A tryptophan on a helix stands out at this site on dual specificity phosphatase 29, near loops that mix nonpolar side chains with charged and polar ones. The structures and binding outcomes here are all predictions, with no measured affinities behind them.

Target sequence: MSSAQAEDEQDYETPSCYELQKHFTHGGVAYTHVNEVWPGVYIGNEETARDRYKLQTLGITHILNAAEGEWNSVDTGAEYYKDMQIHYYGVTAEDTPTFNISQYFYSAAEYIQQTLSDPHNKLLLHCVMGRSRSATLFLAFLMLQQRMSLLQAVEQLAHRRHICPNWGFLKQLRELDTHLQEERRRTHT

Starting minibinder, 65 residues: MYRLVRVRLSEEEQERLKARVEALLDEIEREFGGEELSDDELLRQAQNIIASNNPKLKGFVLEKE

Structure prediction before any mutation:
């Protein structure tokens, strides 16, 4: 897919939010507490993030909490995981259409990539439900670090977990997709 | 127009939930009204956002009347 995919991307146009949403409903994947969505990466909900036994059983070494803070949040933090030898990175994001989650796209993608540079590491990426905030940041990782188009990233993730990013987040992902298309066209030619 | 389905809430809690839904629908229309967003998709968006921020409310459904 790599070289042929790059050539086909010249005809690619960023899908509308409506078109992207069809992929969320067509996957047929039932919602569960946690799924492995990529080698060494899990997306899960608040219950998973608080379940010390489950974290130990999965072998989680790193957590990205996409719902840190006091409002609309999972208030765990680094102290909660101190005795488990788990590295913690918190992102204060609200699951609302007007929240600027794109401010975290690059830093979250870098954290995920650095975590995965050691094949022994396993990352739990979570928010409250594991469907919107955490999914959005993982899609950004697929686009930035794995060089996927937004459509490819959504297809990849929706086959592994029932997700539903809000429309504002989808709009911000579409803006990233357009930016990356222009950047890659300039460097490719 | 919509109705709440599959709720296990008191009348007082349902009124507060409806107020949250209405405020959110207004926000979505204000920010994305130029998009071809159907009433069903507006309700789905509101439902998912509310559940994402209030785990105790997971399982309710908004249906267009």
């Amino acid at each position: 897919m790599s070289s042929a995919q790059a050539e086909d991307e010249q005809d690619y146009e960023t899908p509308s939010c409506y078109e992207l949403q069809k992929h969320f409903t067509h996957g047929g994947v039932a919602y569960t507490h946690v799924n492995e969505v990529w080698p060494g990466v899990y997306i899960g909900n608040e219950e998973t993030a608080r379940d010390r036994y489950k974290l130990q059983t999965l072998g989680i070494t790193h957590i990205l909490n996409a719902a840190e803070g006091e409002w609309n949040s999972v208030d765990t933090g680094a102290e909660y995981y101190k005795d488990m030898q788990i590295h913690y990175y918190g992102v204060t994001a609200e699951d609302t259409p007007t929240f600027n989650i794109s401010q975290y796209f690059y830093s979250a993608a870098e954290y995920i990539q650095q975590t995965l540079s050691d094949p022994h590491n396993k990352l739990l990426l979570h928010c409250v439900m594991g469907r919107s905030r955490s999914a959005t940041l993982f899609l950004a990782f697929l686009m930035l670090q794995q060089r996927m188009s937004l459509l490819q990233a959504v297809e990849q993730l929706a086959h592994r977990r029932h997700i539903c990013p809000n429309w504002g987040f989808l709009k911000q992902l579409r803006e990233l997709d357009t930016h990356l298309q222009e950047e890659r066209r300039r460097t490719h030619t | 127009m919509y109705r709440l389905v599959r709720v296990r809430l008191s009348e007082e809690e349902q009124e507060r939930l409806k107020a949250r839904v209405e405020a959110l629908l207004d926000e979505i229309e204000r920010e994305f009204g130029g998009e071809e967003l159907s009433d069903d998709e507006l309700l789905r968006q509101a439902q998912n956002i509310i559940a994402s921020n209030n785990p105790k409310l997971k399982g309710f459904v908004l249906e267009k009347e």

That tryptophan is Trp167, initially contacted by binder Phe32, Glu35, Leu37 and Gln45. The binder's first helix reaches target Thr98, its second lies across Pro97, Asn166 and Asp95, and the following loop meets Val128 and Met129. Each variant is made from, and compared with, the running best.

Q14K+A23E is predicted to destabilize the complex. Neither first-helix position has a lasting target contact beforehand, and the variant cannot be placed reliably, so contacts don't explain the result.

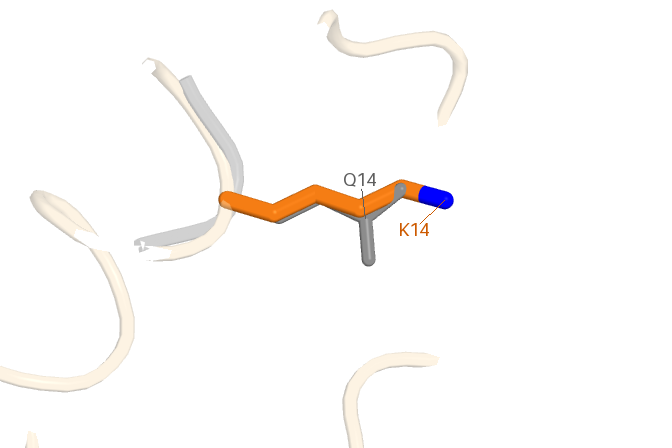
Q14K overlaid on the earlier pose, with no target residue near enough to draw; close-ups show old side chains gray, new ones orange and target residues blue. The close-ups each come from a single predicted structure, whose polar contacts are dashed; a bond that most other predictions lack is treated as absent in the text.

I49Y+N53K is also predicted to destabilize it. In the second helix, binder Ile49 rests on target Pro97 and Asn166, while Asn53 hydrogen-bonds to the target's Asp95 backbone. Longer side chains may fit neither spot, though no dependable pose confirms this.

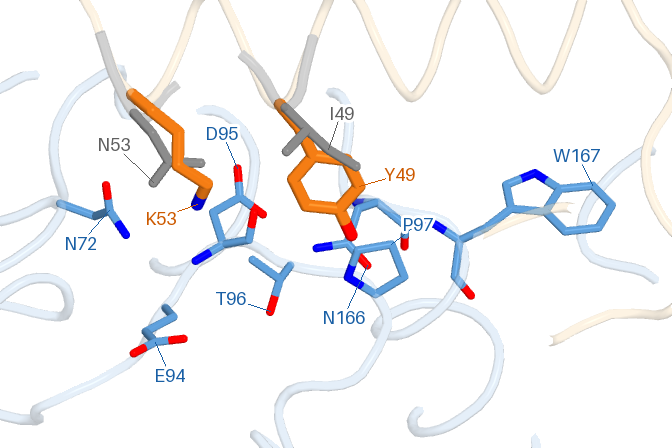
I49Y+N53K overlaid on the earlier pose, near target Asn72, Asp95, Pro97 and Asn166.

With E31S+Q45W, the prediction is a less stable complex. Binder Glu31 touches target Thr98, and Gln45 hydrogen-bonds to the backbone of target Trp167. The new arrangement is uncertain, but a bulky indole probably cannot reproduce the glutamine's bond.

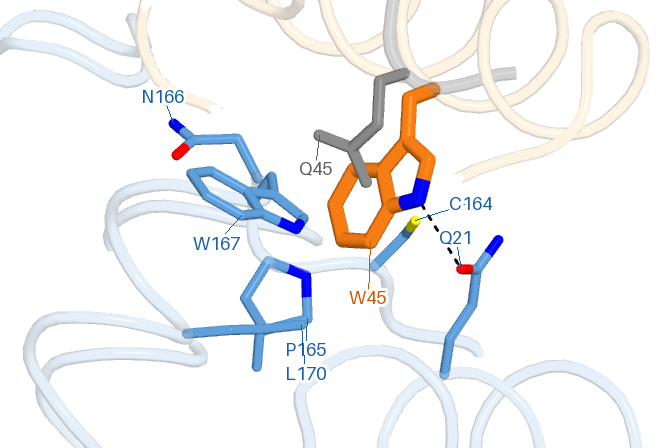
Q45W beside target Gln21, Asn166 and Trp167.

Q45T+K58H is predicted to destabilize the complex, leaving its geometry unresolved. Threonine may be too short to reach the target's Trp167 backbone. In the binder's loop, a mostly neutral histidine would likely weaken the salt bridge that Lys58 makes with target Glu47.

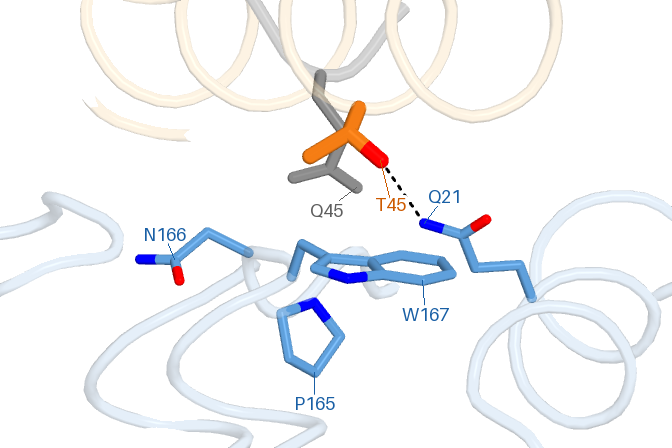
Q45T beside target Gln21, Pro165, Asn166 and Trp167.

Predicted stability falls with E35G+S52G. Binder Glu35 lies against target Trp167, and Ser52 hydrogen-bonds to target Asp95. Glycine removes both side chains and may loosen the second helix, although there is no trustworthy pose to inspect.

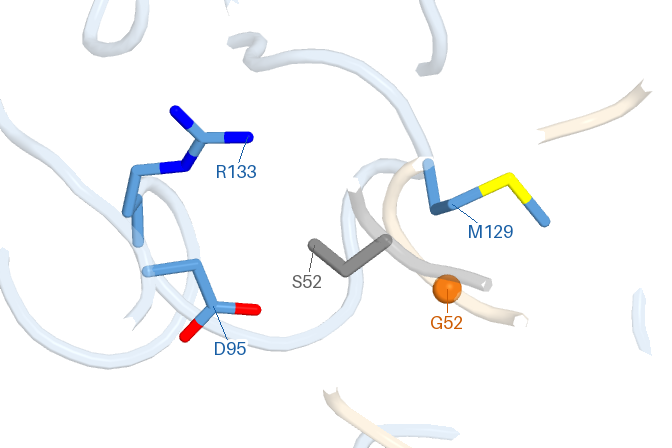
S52G overlaid on the earlier pose, near target Asp95, Met129 and Arg133.

L24M+I49W is expected to destabilize the complex. Binder Leu24, in the first helix, only grazes target Pro97, whereas Ile49 sits against it. Tryptophan could crowd that contact, but the binder's placement is unclear and neither mutation is tested alone.

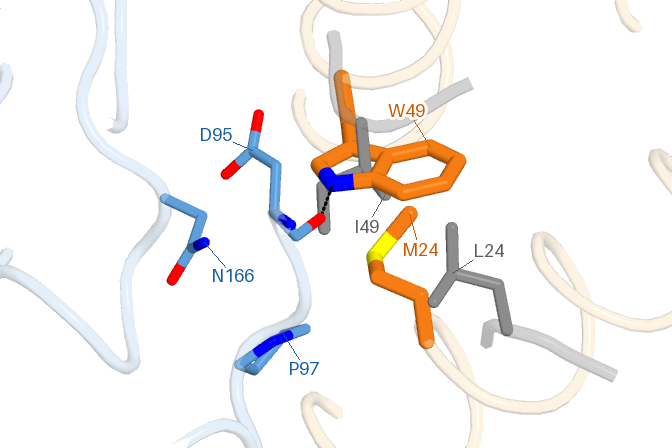
L24M+I49W near target Asp95, Pro97 and Asn166.

For I28W+N48V, destabilization is again predicted. Binder Ile28 brushes target Pro97, and Asn48 skims target Arg131 and Cys164. Such faint contacts explain little, and no clear pose emerges. Tryptophan's bulk or valine's modest helix propensity might disturb the binder itself.

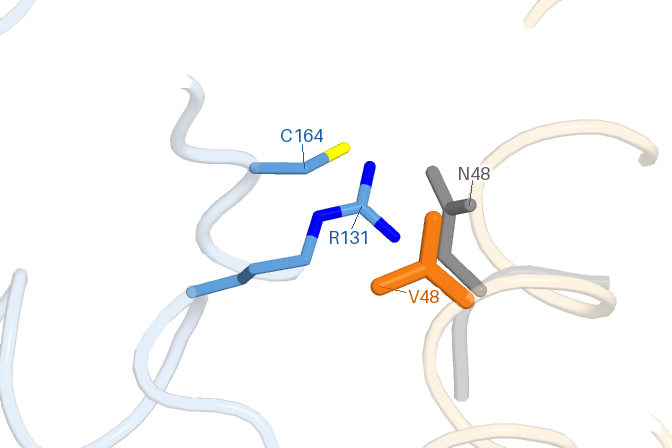
N48V overlaid on the earlier pose, near target Arg131 and Cys164.

I49A+K58E is predicted to destabilize the complex. Alanine offers less surface to target Pro97 and Asn166, and the charge reversal could repel target Glu47. Both explanations rest on the old contacts, since the new ones are uncertain.

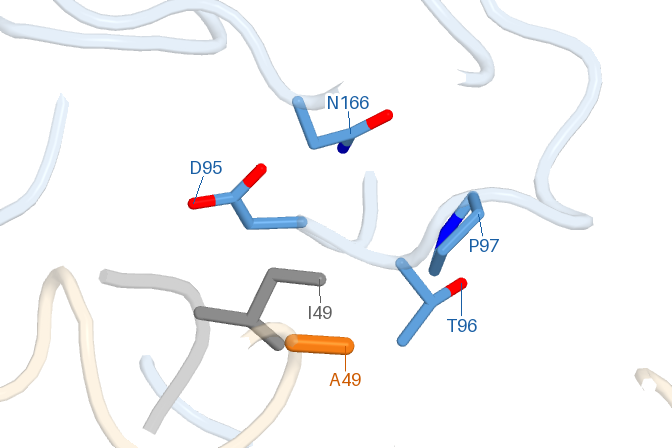
I49A beside target Asp95, Thr96, Pro97 and Asn166.

P55M+K58F lowers the complex's computed stability. In the binder's loop, Pro55 leans on target Val128, and Lys58 on target Met129. The variant has no settled placement; extra hydrophobic surface may not repay the loss of proline's rigidity and lysine's salt bridge.

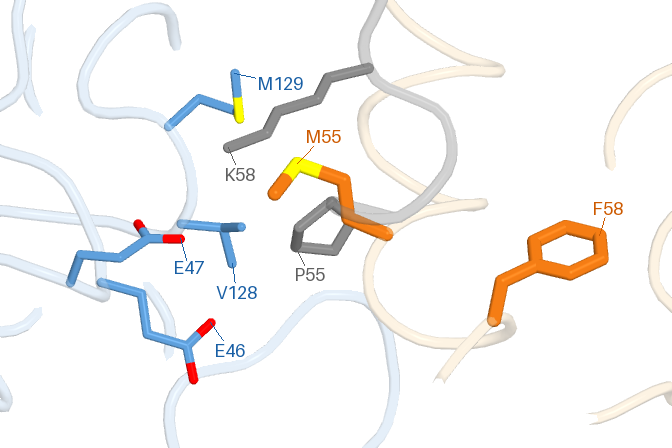
P55M+K58F near target Glu46, Glu47, Val128 and Met129.

L4I+E41L is predicted to stabilize the complex and becomes the running best. Binder position 4, on a strand, has no persistent target contact either way. In the second helix, Glu41 hardly reaches target Gln21, whereas leucine nestles against target Tyr18, Gln21 and Thr25, a plausible source of the gain. Elsewhere, binder Gln45 adds a hydrogen bond to the target's Pro165 backbone and Lys58 a salt bridge to target Glu46, while Glu27 loses its bond to target Thr98.

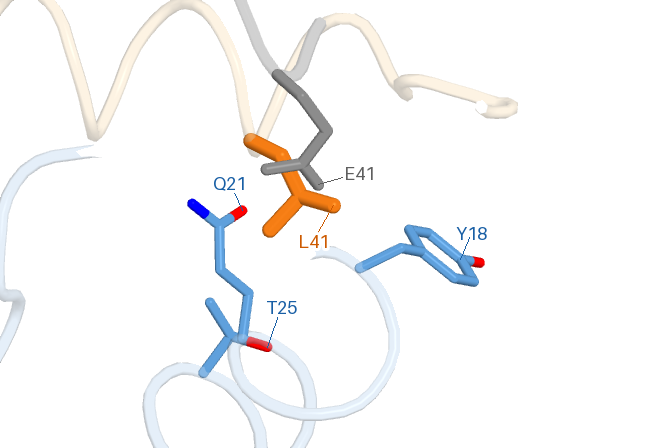
E41L beside target Tyr18, Gln21 and Thr25.

I28L+E31D brings further predicted stabilization, and both mutations are kept. Neither first-helix position holds a target contact just before the change. Afterward, binder Leu28 reaches target Trp167, as do Leu41 and Leu42, while Asp31 stays clear. Covering the indole with aliphatic side chains may outweigh the lost contact between binder Asn48 and target Cys164.

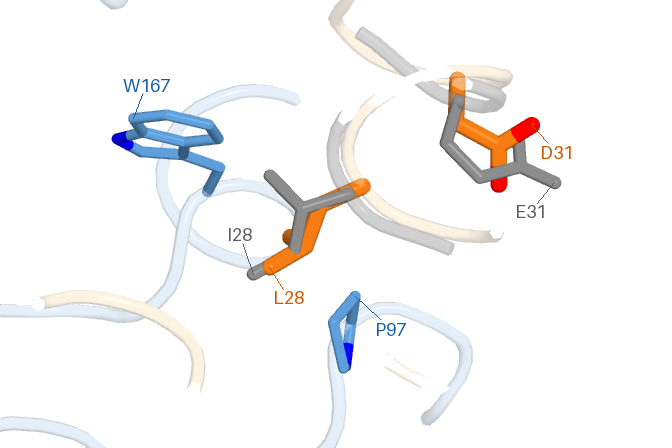
I28L+E31D near target Pro97 and Trp167.

L41E+I49A is predicted to destabilize the complex severely. It replaces the binder leucine touching target Tyr18, Gln21 and Trp167, and trims the isoleucine on target Pro97 and Asn166. Without a reliable pose, this pair alone cannot show which mutation matters.

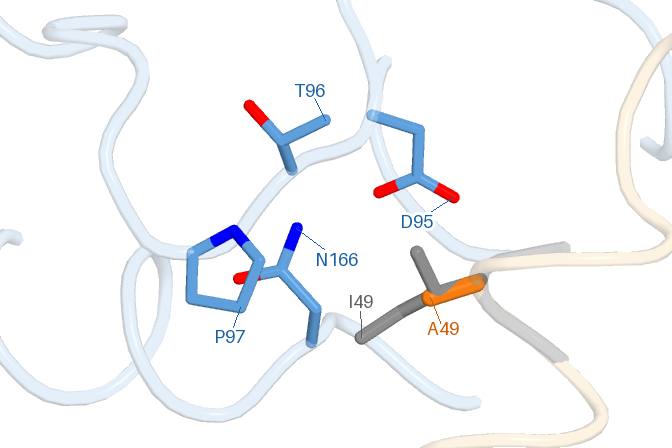
I49A overlaid on the earlier pose, near target Pro97 and Asn166.

N54S+P55Y makes for a less stable predicted complex. Binder position 54 grazes target Asn72 with either side chain. Pro55 has no steady partner at this stage, and its tyrosine replacement meets target Glu46. That added contact may not compensate for a more flexible loop.

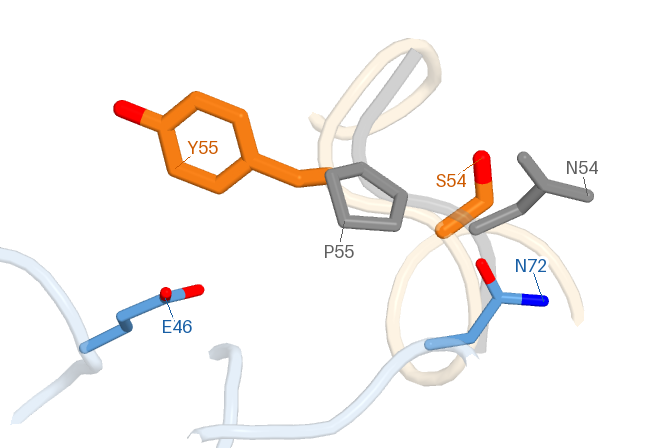
N54S+P55Y near target Glu46 and Asn72.

A large destabilization is predicted for N53H+K58S. Binder Asn53 hydrogen-bonds to the target's Asp95 backbone, and Lys58 pairs with target Glu46 and Glu47 while lying on Met129. The variant's pose is doubtful, but serine lacks lysine's reach and charge, and histidine may misalign the hydrogen bond.

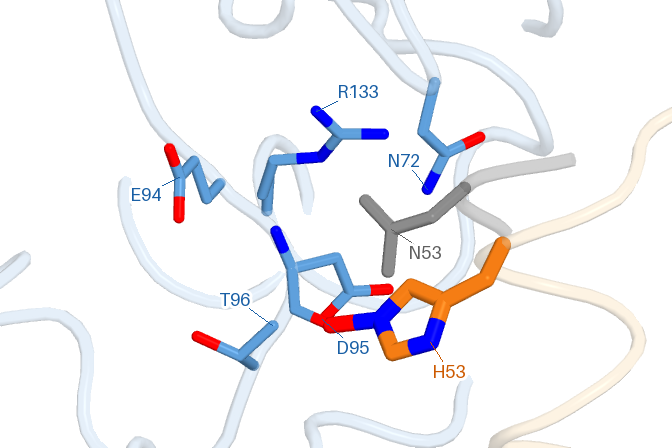
N53H beside target Asn72, Asp95 and Arg133.

L41E+G59D is predicted to stabilize the complex greatly and becomes the running best. The restored binder Glu41 gives up leucine's contacts with target Gln21 and Trp167, but stays against Tyr18 and hydrogen-bonds to it. Binder Asp59, in the loop, finds no lasting partner. The pose shifts: binder Glu27 bonds to the side chain and backbone of target Thr98, while Leu28 and Leu42 leave target Trp167.

Mutations in both directions at position 41 have now accompanied gains, so its preference probably depends on the pose and the surrounding sequence. The result also casts suspicion on I49A in the earlier L41E+I49A pair.

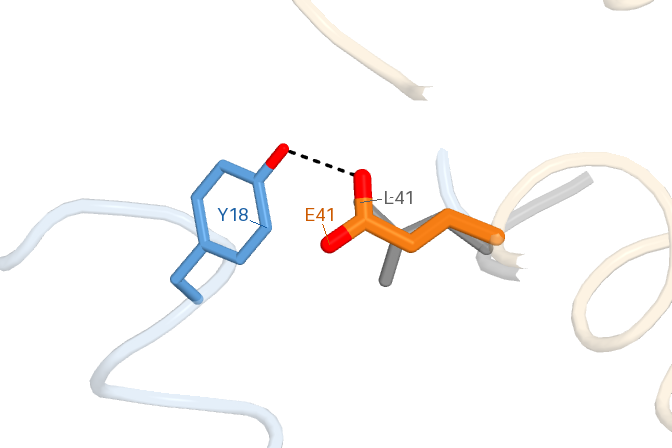
L41E beside target Tyr18, with the old binder overlaid on the new pose.

E27R+I49A is expected to destabilize the complex sharply, and yields no credible pose. Arginine is a hydrogen-bond donor, unlikely to replace binder Glu27 as an acceptor at target Thr98, and alanine again takes bulk away from target Pro97.

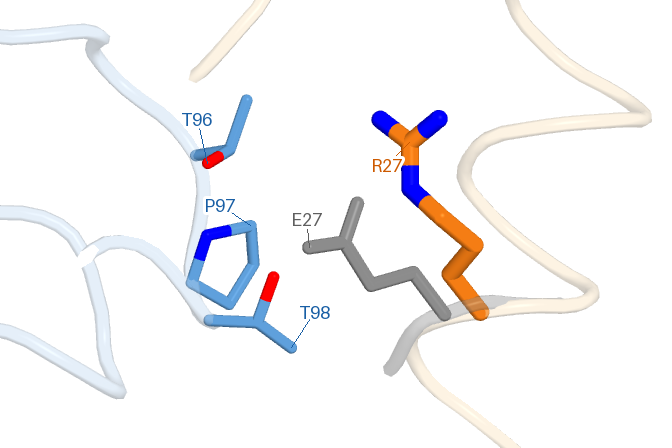
E27R overlaid on the earlier pose, near target Thr96, Pro97 and Thr98.

With E36D+I49A, predicted stability drops steeply. Binder Glu36, between the helices, hydrogen-bonds to target Trp167 and forms a salt bridge with Lys171, while its backbone bonds to Tyr18. Aspartate may fall short of the side-chain partners, but the geometry is unresolved and I49A could account for the loss.

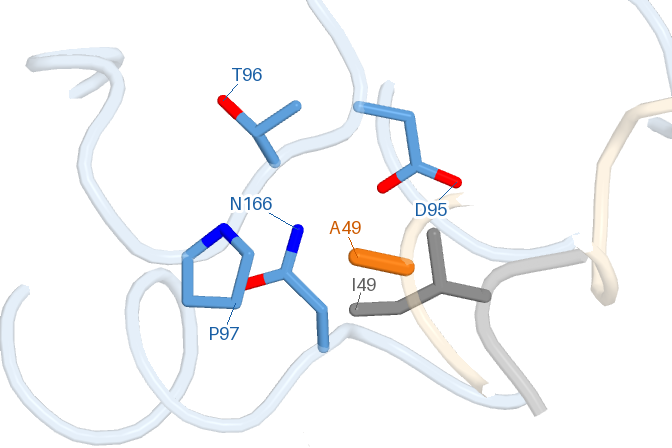
I49A near target Asp95, Pro97 and Asn166.

L37D+N48Y is predicted to destabilize the complex strongly. Binder Leu37 touches target Tyr18 and Trp167, whereas aspartate keeps only Trp167. Binder Tyr48 retains asparagine's contact with target Cys164, adds Arg131 and hydrogen-bonds to His162. However, the pose moves, and despite new packing by binder Leu28 and Phe32, the bonds from Glu27 to target Thr98 and from Glu36 to target Tyr18 disappear. Those losses, or a charge placed against the indole, may outweigh the additions.

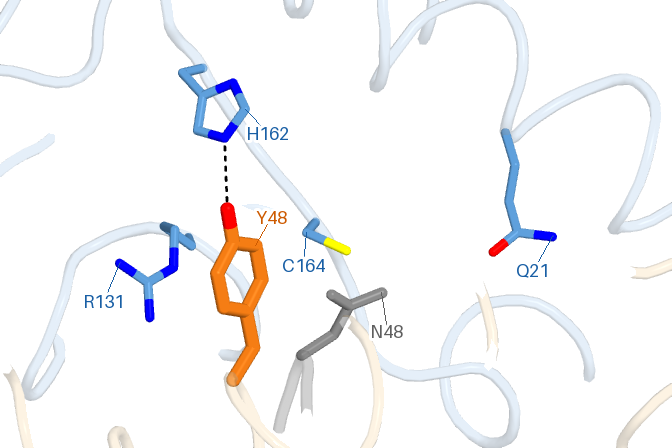
N48Y beside target Gln21, Arg131, His162 and Cys164.

The best design overall is the one produced by L41E+G59D. It carries L4I+I28L+E31D+G59D relative to the start, and its confidently modelled complex is predicted to be far more stable.

Final sequence: MYRIVRVRLSEEEQERLKARVEALLDELERDFGGEELSDDELLRQAQNIIASNNPKLKDFVLEKE

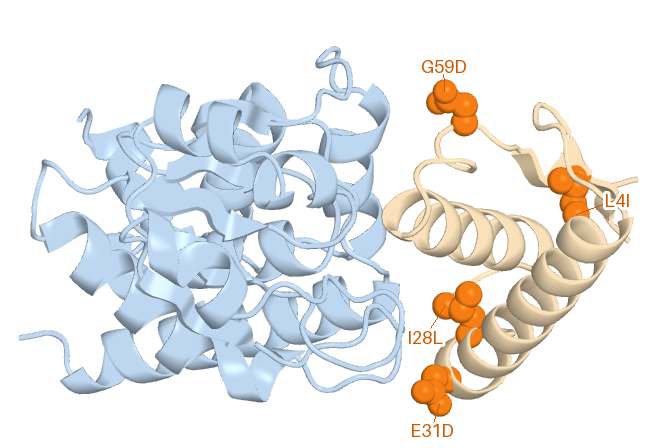
The whole final complex, with the target pale blue, the binder pale orange and side chains that differ from the start as orange spheres.

For this target, the predictions favor a medium-sized aliphatic side chain at binder position 49, against target Pro97 and Asn166, with Leu28 also on Pro97. Around target Trp167 and Tyr18, they favor hydrophobic Phe32 and Leu37 alongside the long polar side chains of Glu36, Glu41 and Gln45. The rest of the favored interface includes an acceptor at binder position 27 for target Thr98, a compact amide at 53 for target Asp95 and Arg133, and lysine at 58, which ends up against target Tyr31 and Met129.

Because the mutations come in pairs, these individual preferences remain inferences. The predictions argue against alanine or large aromatics at binder position 49, replacing Gln45 or Lys58, removing Pro55, and gaining new contacts at the expense of the hydrogen bonds to target Thr98 and Tyr18 in the final pose.